# Side-chain changes in a minibinder against blasticidin-S deaminase

Our target is blasticidin-S deaminase from Streptomyces.

Target sequence: MTADLDHDLDDFDHDLAELVGAATRLVVAHARGDDHTVACAARDRDGRIITGLNVYHFTGGPCAELVTIGAAAAVGAYDLRTVVAVGDEGRGVLPPCGRCRQVLLDYFPRIEVVVGTEDGLRAVPVRELLPYAYERGPDAGDPANPAGPGDLA

Starting binder: NRGLTAAQLRRINRRLQRRFMQLLREGDAHPTGGPEYSRAYREALRTFRRAFRVFHRAEEAEREERAAAQ

Predicted complex (target, then binder):
């Protein structure tokens, strides 16, 4: 009875360790000054791991999660299922910023985000990170911004 | 007080992060997805989780030390 649960937990821990390891390897190897301080790793539906580093710029450079979404698209990975960001200097797992939470929700409404909780690391649905999120739909007050098919997904 | 200082906890966190990376390298010396690879990666995750708890304890200790210094 308990053996099946232990096996399922072992598979989850293994998959999480691979994802966290990929992000950690990247940030340890290639973080640089204030320009690149966070790495993201995402796993798609086929098990591919895609990574990226943030680009800091005062004009609003992309967080590691956004860079990773672009890198995933560049290799045809459009269905990301799990994502984690790891900071430099031993900071470990970092939660996504508000912009990244909205983008992750819009692009991948079923994605799980690895975050730190009081009980350790947990993979949580992105919707739990952005309650009452903005939902883009038809804007009756803005005729220049009509609803598209993606706004209803 | 017998608790660790923020500086001590940050040193422990850095040591655990180095151990985490070492465990991943040890696992990578074996066939991907095999039993030795999987065992090393699970142990690495346990080490990373400990590092995460130590990191948060260090942040809490830092806040307490700042409050006590005022």
């Amino acid at each position: 009875m308990t053996a099946d649960l232990d096996h399922d937990l072992d598979d989850f821990d293994h998959d999480l360790a691979e994802l966290v390891g990929a992000a950690t390897r990247l940030v340890v190897a290639h973080a640089r000054g204030d320009d690149h301080t966070v790495a993201c790793a995402a796993r798609d539906r086929d098990g591919r791991i895609i990574t990226g580093l943030n680009v800091y710029h005062f004009t609003g450079g992309p967080c590691a999660e956004l860079v990773t979404i672009g890198a995933a698209a560049a290799v045809g990975a459009y269905d990301l299922r799990t994502v984690v960001a790891v900071g430099d200097e031993g900071r470990g797992v970092l939660p996504p910023c508000g912009r990244c939470r909205q983008v992750l929700l819009d692009y991948f409404p079923r994605i799980e985000v690895v975050v730190g909780t009081e009980d350790g690391l947990r993979a949580v649905p992105v919707r739990e990170l952005l309650p009452y999120a903005y939902e883009r739909g038809p804007d009756a007050g803005d005729p220049a911004n009509p609803a598209g098919p993606g706004d209803l997904a | 007080n017998r608790g660790l200082t923020a500086a001590q906890l940050r040193r422990i966190n850095r040591r655990l992060q180095r151990r985490f990376m070492q465990l991943l390298r040890e696992g990578d010396a074996h066939p991907t997805g095999g039993p030795e690879y999987s065992r090393a990666y699970r142990e690495a995750l346990r080490t990373f989780r400990r590092a995460f708890r130590v990191f948060h304890r260090a942040e809490e200790a830092e806040r307490e030390e700042r409050a006590a210094a005022q």

Every structure and binding effect here is computed, not measured.

## Step 1: p.Gln17Phe and p.Phe52Arg

The variant with p.Gln17Phe and p.Phe52Arg underperforms the current lead, our starting binder, in predicted binding. Beforehand, Gln17 on binder helix 1 rests against target Gly90, while Phe52 on helix 2 meets target Gly116 and Leu121. The variant has no reliable placement, so we cannot tell which change is responsible. We keep neither.

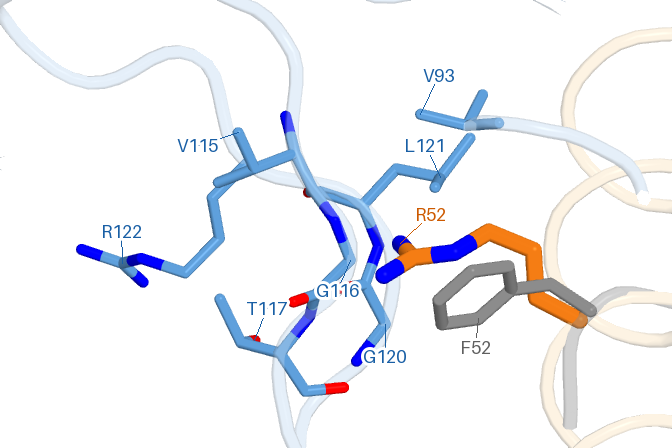
Here p.Phe52Arg is overlaid on the earlier pose, with the old side chain gray, the new one orange, and target residues, including Gly116 and Leu121, blue. Dashes in these pictures mark polar contacts in a single prediction; the text counts only contacts that most of the models share.

## Step 2: p.Phe20Asn

Following p.Phe20Asn, the modelled complex shows impaired binding. Binder Phe20 lies across Val20, Gly21 and Thr24 of a target helix. With asparagine the docking becomes uncertain, perhaps because it is too short to reach that surface. Phenylalanine stays.

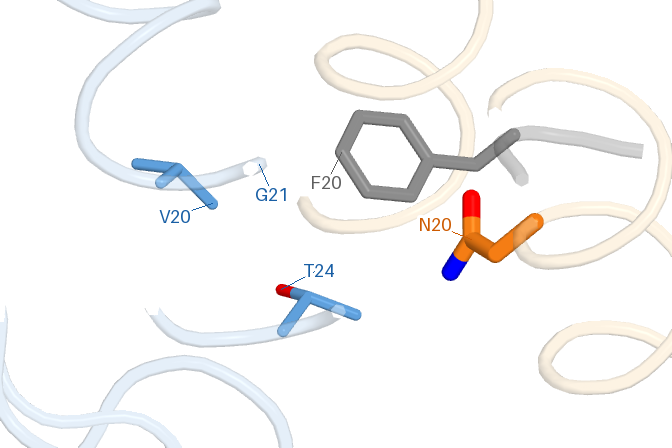
We see p.Phe20Asn beside target Val20, Gly21 and Thr24.

## Step 3: p.Met21Glu and p.Leu45Val

A quick look at p.Met21Glu with p.Leu45Val: the pair seems to hurt predicted binding. Binder Met21 touches target Thr24 and Arg25, and binder Leu45 touches target Asp13, Leu16 and Ala17. The variant's contacts are uncertain, but either adding charge or shortening a side chain could weaken hydrophobic packing. We drop both.

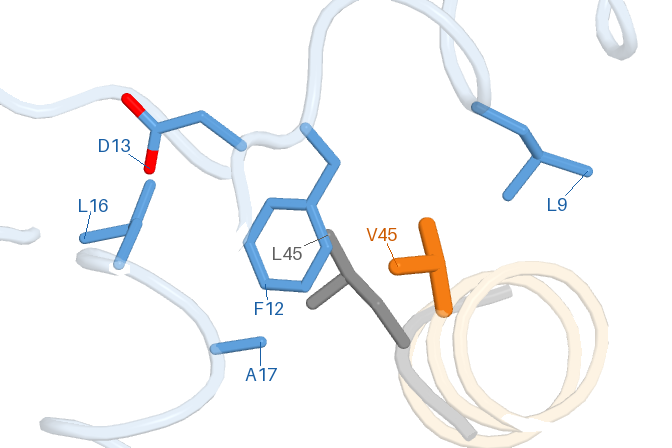
This is p.Leu45Val near target Asp13, Leu16 and Ala17.

## Step 4: p.Arg49Asn

As a result of p.Arg49Asn, predicted affinity is neither gained nor lost. Binder Arg49 forms a salt bridge with target Asp13. Asparagine instead meets target Gly120 and hydrogen-bonds to the backbone of neighboring Leu121. That looks like an even trade, and the current lead stands.

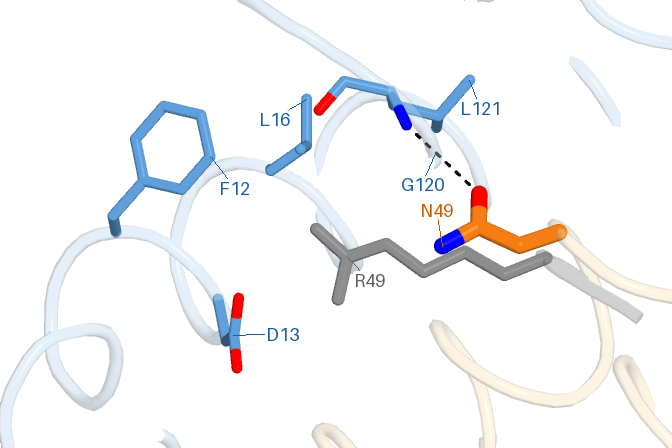
Target Asp13, Gly120 and Leu121 appear around p.Arg49Asn.

## Step 5: p.Tyr41Glu

For p.Tyr41Glu, the model expects binding to fall. Binder Tyr41 covers target Ala17 and Glu18 and hydrogen-bonds to target Arg25. You might imagine glutamate pairing with that arginine, but no dependable arrangement emerges. Losing the ring's packing is a plausible cost, and we retain tyrosine.

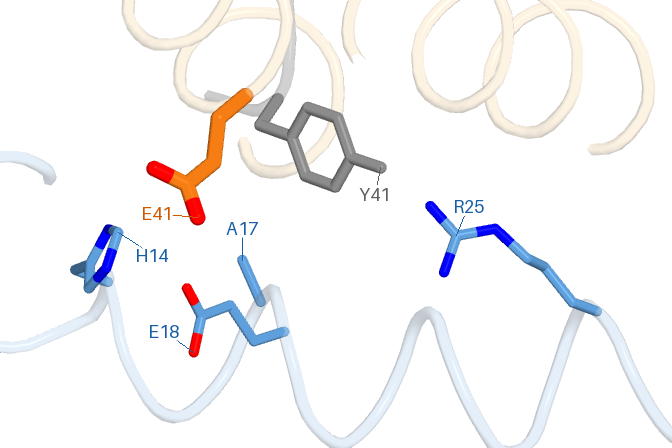
Here is p.Tyr41Glu with target Ala17, Glu18 and Arg25.

## Step 6: p.Tyr41Arg

Assuming the binder acquires p.Tyr41Arg, the complex is predicted to be less stable. Tyrosine's contacts with target Ala17, Glu18 and Arg25 again give way to uncertain docking. Since both charges fare poorly, this mixed-charge patch may prefer a neutral ring that can hydrogen-bond. Tyrosine remains.

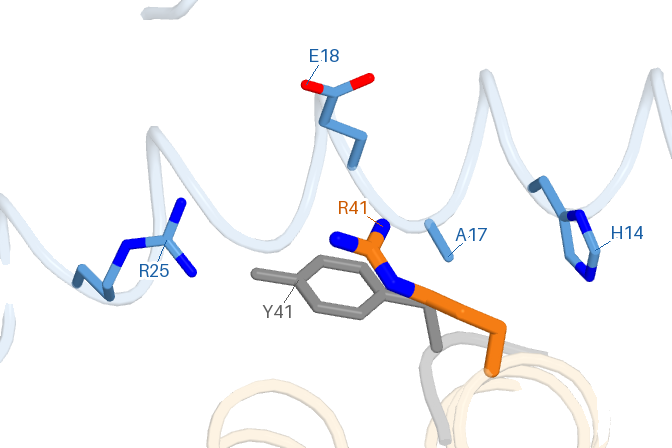
Now p.Tyr41Arg appears with target Ala17, Glu18 and Arg25.

## Step 7: p.Tyr37Ile

The p.Tyr37Ile variant trails the current lead in computed binding. Tyr37, on binder helix 2, leans on target His14 and Glu18 and hydrogen-bonds to the latter. Isoleucine has less reach and no hydroxyl, which may explain why the model cannot place this variant with confidence. We set it aside.

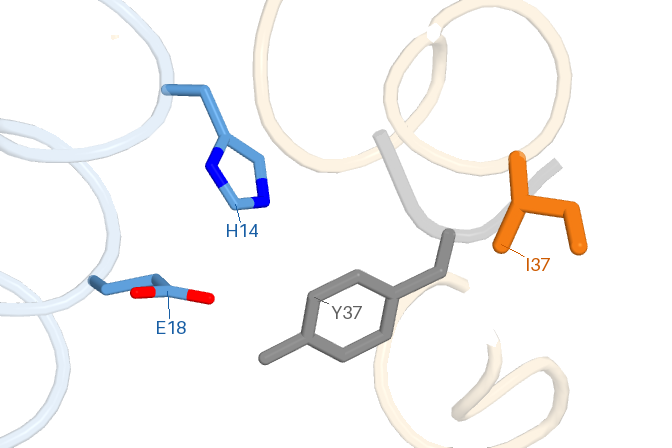
Overlaid on the earlier pose, p.Tyr37Ile is shown with target His14 and Glu18.

## Step 8: p.Phe48Leu

Following p.Phe48Leu, the complex shows weaker predicted binding. Binder Phe48 nestles among target Val20, Gly92, Val93 and Leu121, where helix, loop and strand meet. Leucine is also hydrophobic, yet yields no convincing fit, suggesting that the ring's size and shape matter. We keep phenylalanine.

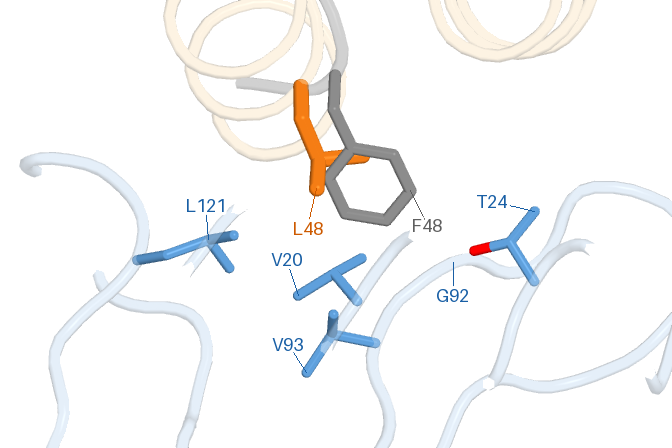
We see p.Phe48Leu among target Val20, Gly92, Val93 and Leu121.

## Step 9: p.Ser38Lys and p.Arg49Leu

A quick pass on p.Ser38Lys with p.Arg49Leu: the pair seems to help predicted binding. Binder Ser38 only grazes target His14, whereas lysine lies against it and forms a salt bridge with target Asp11. Binder Leu49 gives up the bridge to target Asp13 for nonpolar contact with target Gly120 and Leu121. Binder Asn13 also gains packing against target Gly90. Either change could supply the benefit, and both enter the current lead.

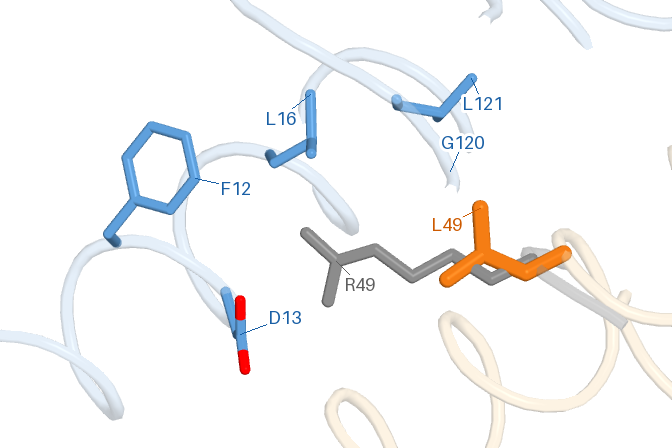
This is p.Arg49Leu beside target Asp13, Gly120 and Leu121.

## Step 10: p.Asn13Leu and p.Leu49Glu

As a result of p.Asn13Leu and p.Leu49Glu, predicted affinity drops. Binder Asn13 hydrogen-bonds to the backbone of target Gly90; leucine cannot, and merely brushes that loop. Binder Glu49 still meets target Gly120 and Leu121, even adding a hydrogen bond to the latter's backbone, while binder Phe20 loses target Val20. The missing loop bond or a partly buried charge could be responsible. Neither change is kept.

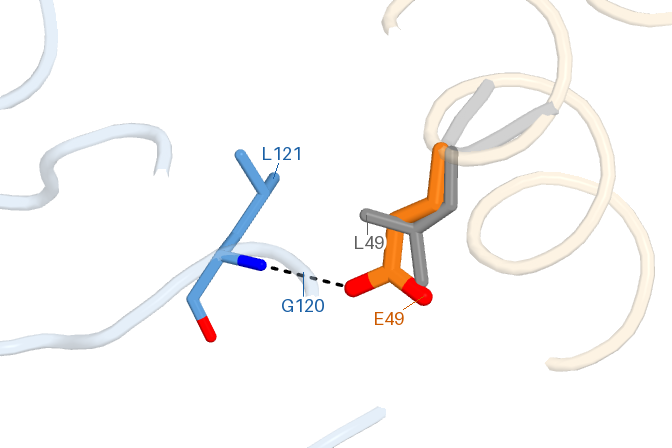
Target Gly120 and Leu121 are drawn with p.Leu49Glu.

## Step 11: p.Phe52Thr

For p.Phe52Thr, the model expects binding to rise. In the current lead, binder Phe52 contacts target Gly116. Threonine just skims target Arg91 and Gly92, but binder Phe55 now reaches target Gly90. Removing bulk may let this end of helix 2 settle against the target loop. We carry threonine forward.

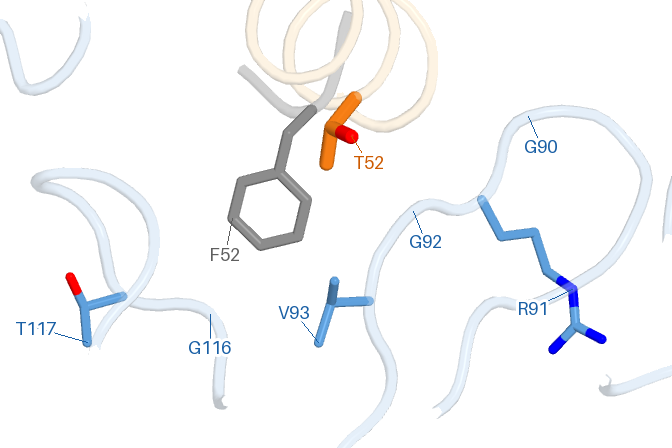
Here is p.Phe52Thr near target Arg91, Gly92 and Gly116.

## Step 12: p.Phe20Trp and p.Ala51Ile

If the binder acquires p.Phe20Trp and p.Ala51Ile, the complex is expected to be far less stable. Binder Phe20 sits on target Gly21 and Thr24, and binder Ala51 scarcely reaches target Gly90. Enlarging both leaves no trustworthy placement. Crowding at either site is plausible, and we discard the pair.

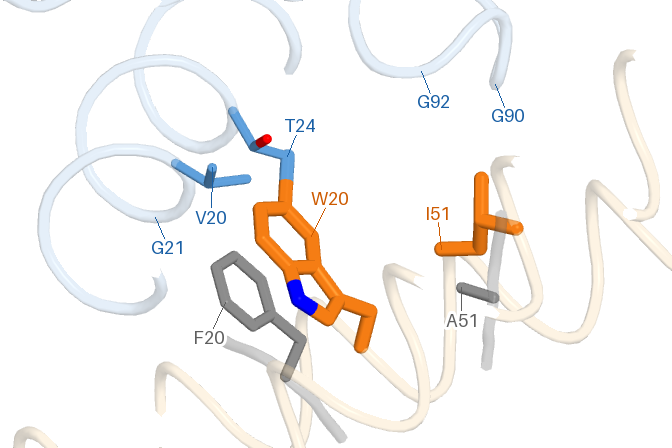
Both p.Phe20Trp and p.Ala51Ile appear with target Gly21, Thr24 and Gly90.

## Step 13: p.Phe48Ile

The p.Phe48Ile variant falls far below the current lead in predicted binding. Binder Phe48 engages target Val20, Val86, Gly92 and Val93; isoleucine retains only the glycine. Binder Tyr37 also loses its packing against target Glu18.

Notice that contacts appear elsewhere: binder Leu45 meets target Val20, and binder Thr52 and Arg53 hydrogen-bond to the target backbone at Arg91 and Glu118, respectively. Apparently these cannot compensate for an underfilled hydrophobic pocket. Phenylalanine stays.

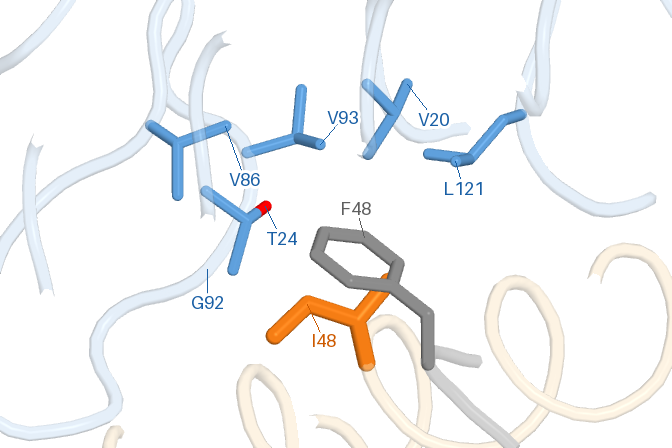
We see p.Phe48Ile among target Val20, Val86, Gly92 and Val93.

## Step 14: p.Phe55Tyr

Following p.Phe55Tyr, modelled binding is essentially unchanged. Either ring rests on target Gly90 and Arg91, so the added hydroxyl seems to contribute little. The current lead keeps Phe55.

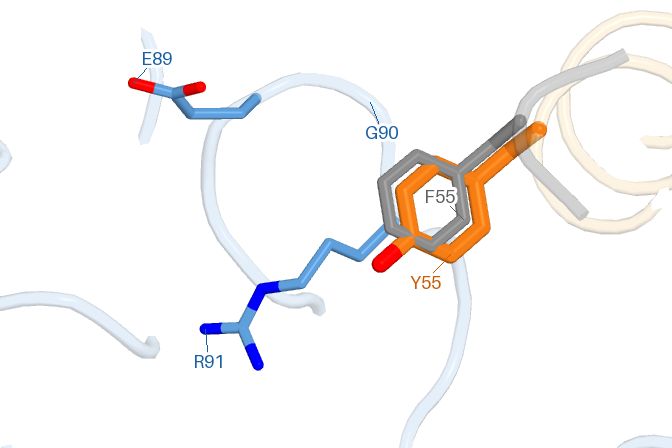
This is p.Phe55Tyr beside target Glu89, Gly90 and Arg91.

## Step 15: p.Leu24Gln

A quick check of p.Leu24Gln: it seems to hurt predicted binding. Binder Leu24 lies against target Gly21 and Arg25. Glutamine hydrogen-bonds to that arginine, but the packing disappears, as does binder Asp28's salt bridge to the same residue. The new bond probably costs more than it returns, and leucine remains.

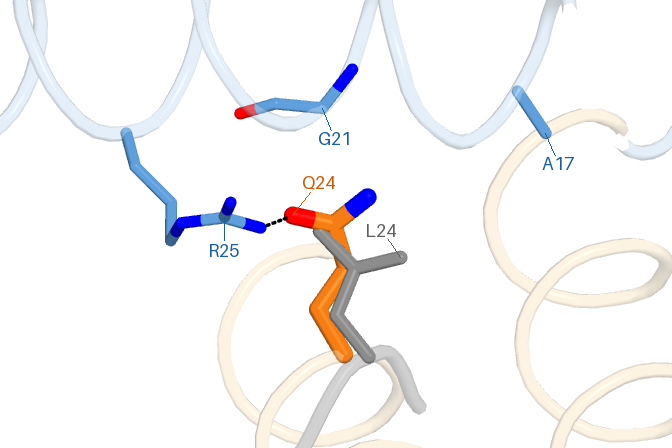
Target Ala17, Gly21 and Arg25 appear around p.Leu24Gln.

## Step 16: p.Arg46Glu and p.Phe48Tyr

As a result of p.Arg46Glu and p.Phe48Tyr, computed affinity declines. Binder Arg46 has a salt bridge to target Asp8, whereas glutamate finds no lasting partner. Binder Tyr48 stays in the pocket, exchanging target Val86 for Leu121 and hydrogen-bonding to the backbone of target Val93. Meanwhile, binder Asn13 loses its bond to target Gly90, and binder Tyr37 its packing against target Glu18. We cannot separate the charge reversal from the added hydroxyl, and we keep neither.

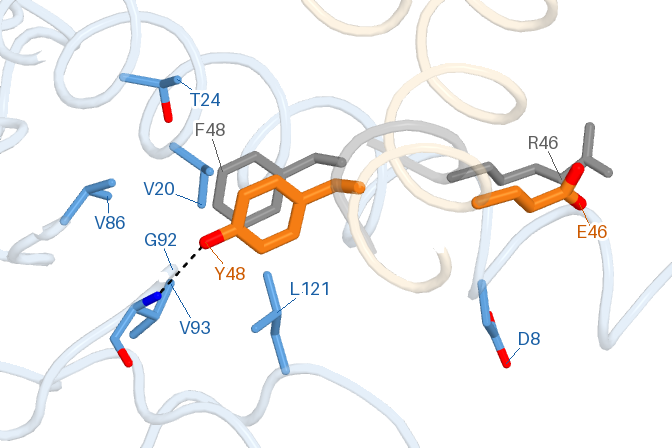
Here are p.Arg46Glu and p.Phe48Tyr with target Asp8, Val86, Val93 and Leu121.

## Step 17: p.Phe20Lys

For p.Phe20Lys, the model expects binding to hold. Lysine preserves the contact with target Thr24 but not Gly21. Binder Leu45 gains target Val20, while binder Asn13 loses its hydrogen bond to target Gly90. A long, flexible chain can apparently stand in for the ring, but the current lead stays as it is.

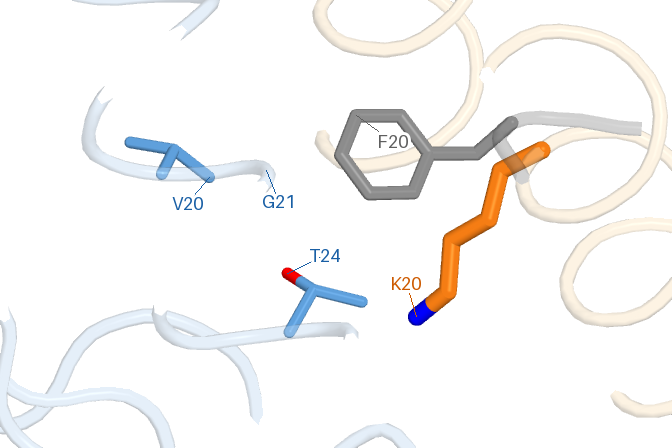
We see p.Phe20Lys near target Val20, Gly21 and Thr24.

## Step 18: p.Phe20Gln

Assuming the binder acquires p.Phe20Gln, the complex is predicted to be far more stable. Glutamine likewise keeps target Thr24 and releases Gly21, and binder Leu45 again gains target Val20. This time, binder Asn13 keeps its hydrogen bond and binder Gln17 reaches target Val28. A slim, neutral chain longer than asparagine may let the neighbors seat better, although the contacts do not fully explain so large a gain. We adopt it.

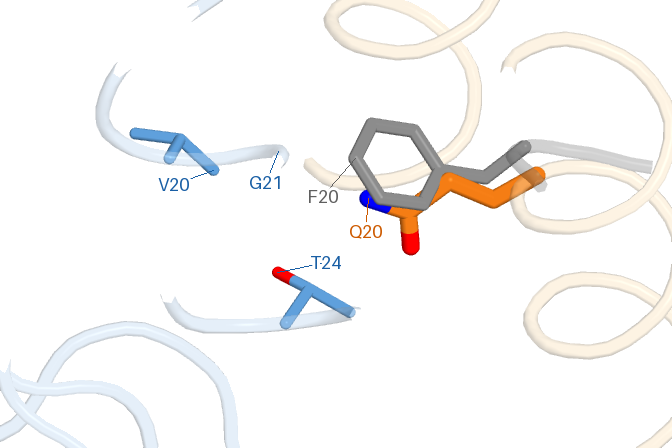
This is p.Phe20Gln beside target Val20, Gly21 and Thr24.

## What this target wants from a binder

Our best design overall combines p.Phe20Gln, p.Ser38Lys, p.Arg49Leu and p.Phe52Thr. Its interface is confidently modelled, and its predicted binding is far better than the starting binder's.

Final binder: NRGLTAAQLRRINRRLQRRQMQLLREGDAHPTGGPEYKRAYREALRTFLRATRVFHRAEEAEREERAAAQ

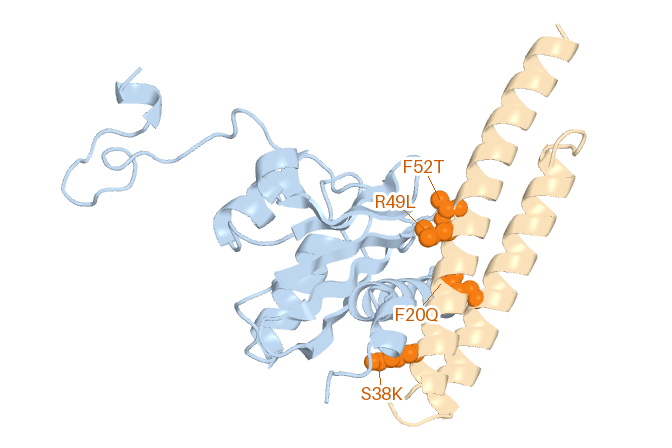
The whole final complex shows the target in pale blue and the binder in pale orange, with side chains that differ from the start as orange spheres.

On binder helix 2, the predictions favor phenylalanine at 48, filling the target pocket of Val20, Val86, Gly92 and Val93. They favor tyrosines at 37 and 41, combining packing with hydrogen bonds to target Glu18 and Arg25. Binder Leu45 and Leu49 cover nonpolar surface and binder Lys38 meets target His14, though support for these comes from paired changes. Beside the target loop, the model prefers a small threonine at 52 and accepts phenylalanine or tyrosine at 55.

On binder helix 1, the predictions favor glutamine at 20 against target Thr24, and leucine at 24 against target Gly21. Around them, binder Met21 adds packing, Asn13 bonds to the backbone of target Gly90, and binder Asp28 pairs with target Arg25.

The predictions disfavor aliphatic replacements at binder positions 37 and 48, charge at 41, glutamine at 24, asparagine at 20, and enlarging 20 and 51 together. Against this target, an extra hydrogen bond is not expected to pay when it disturbs the surrounding fit.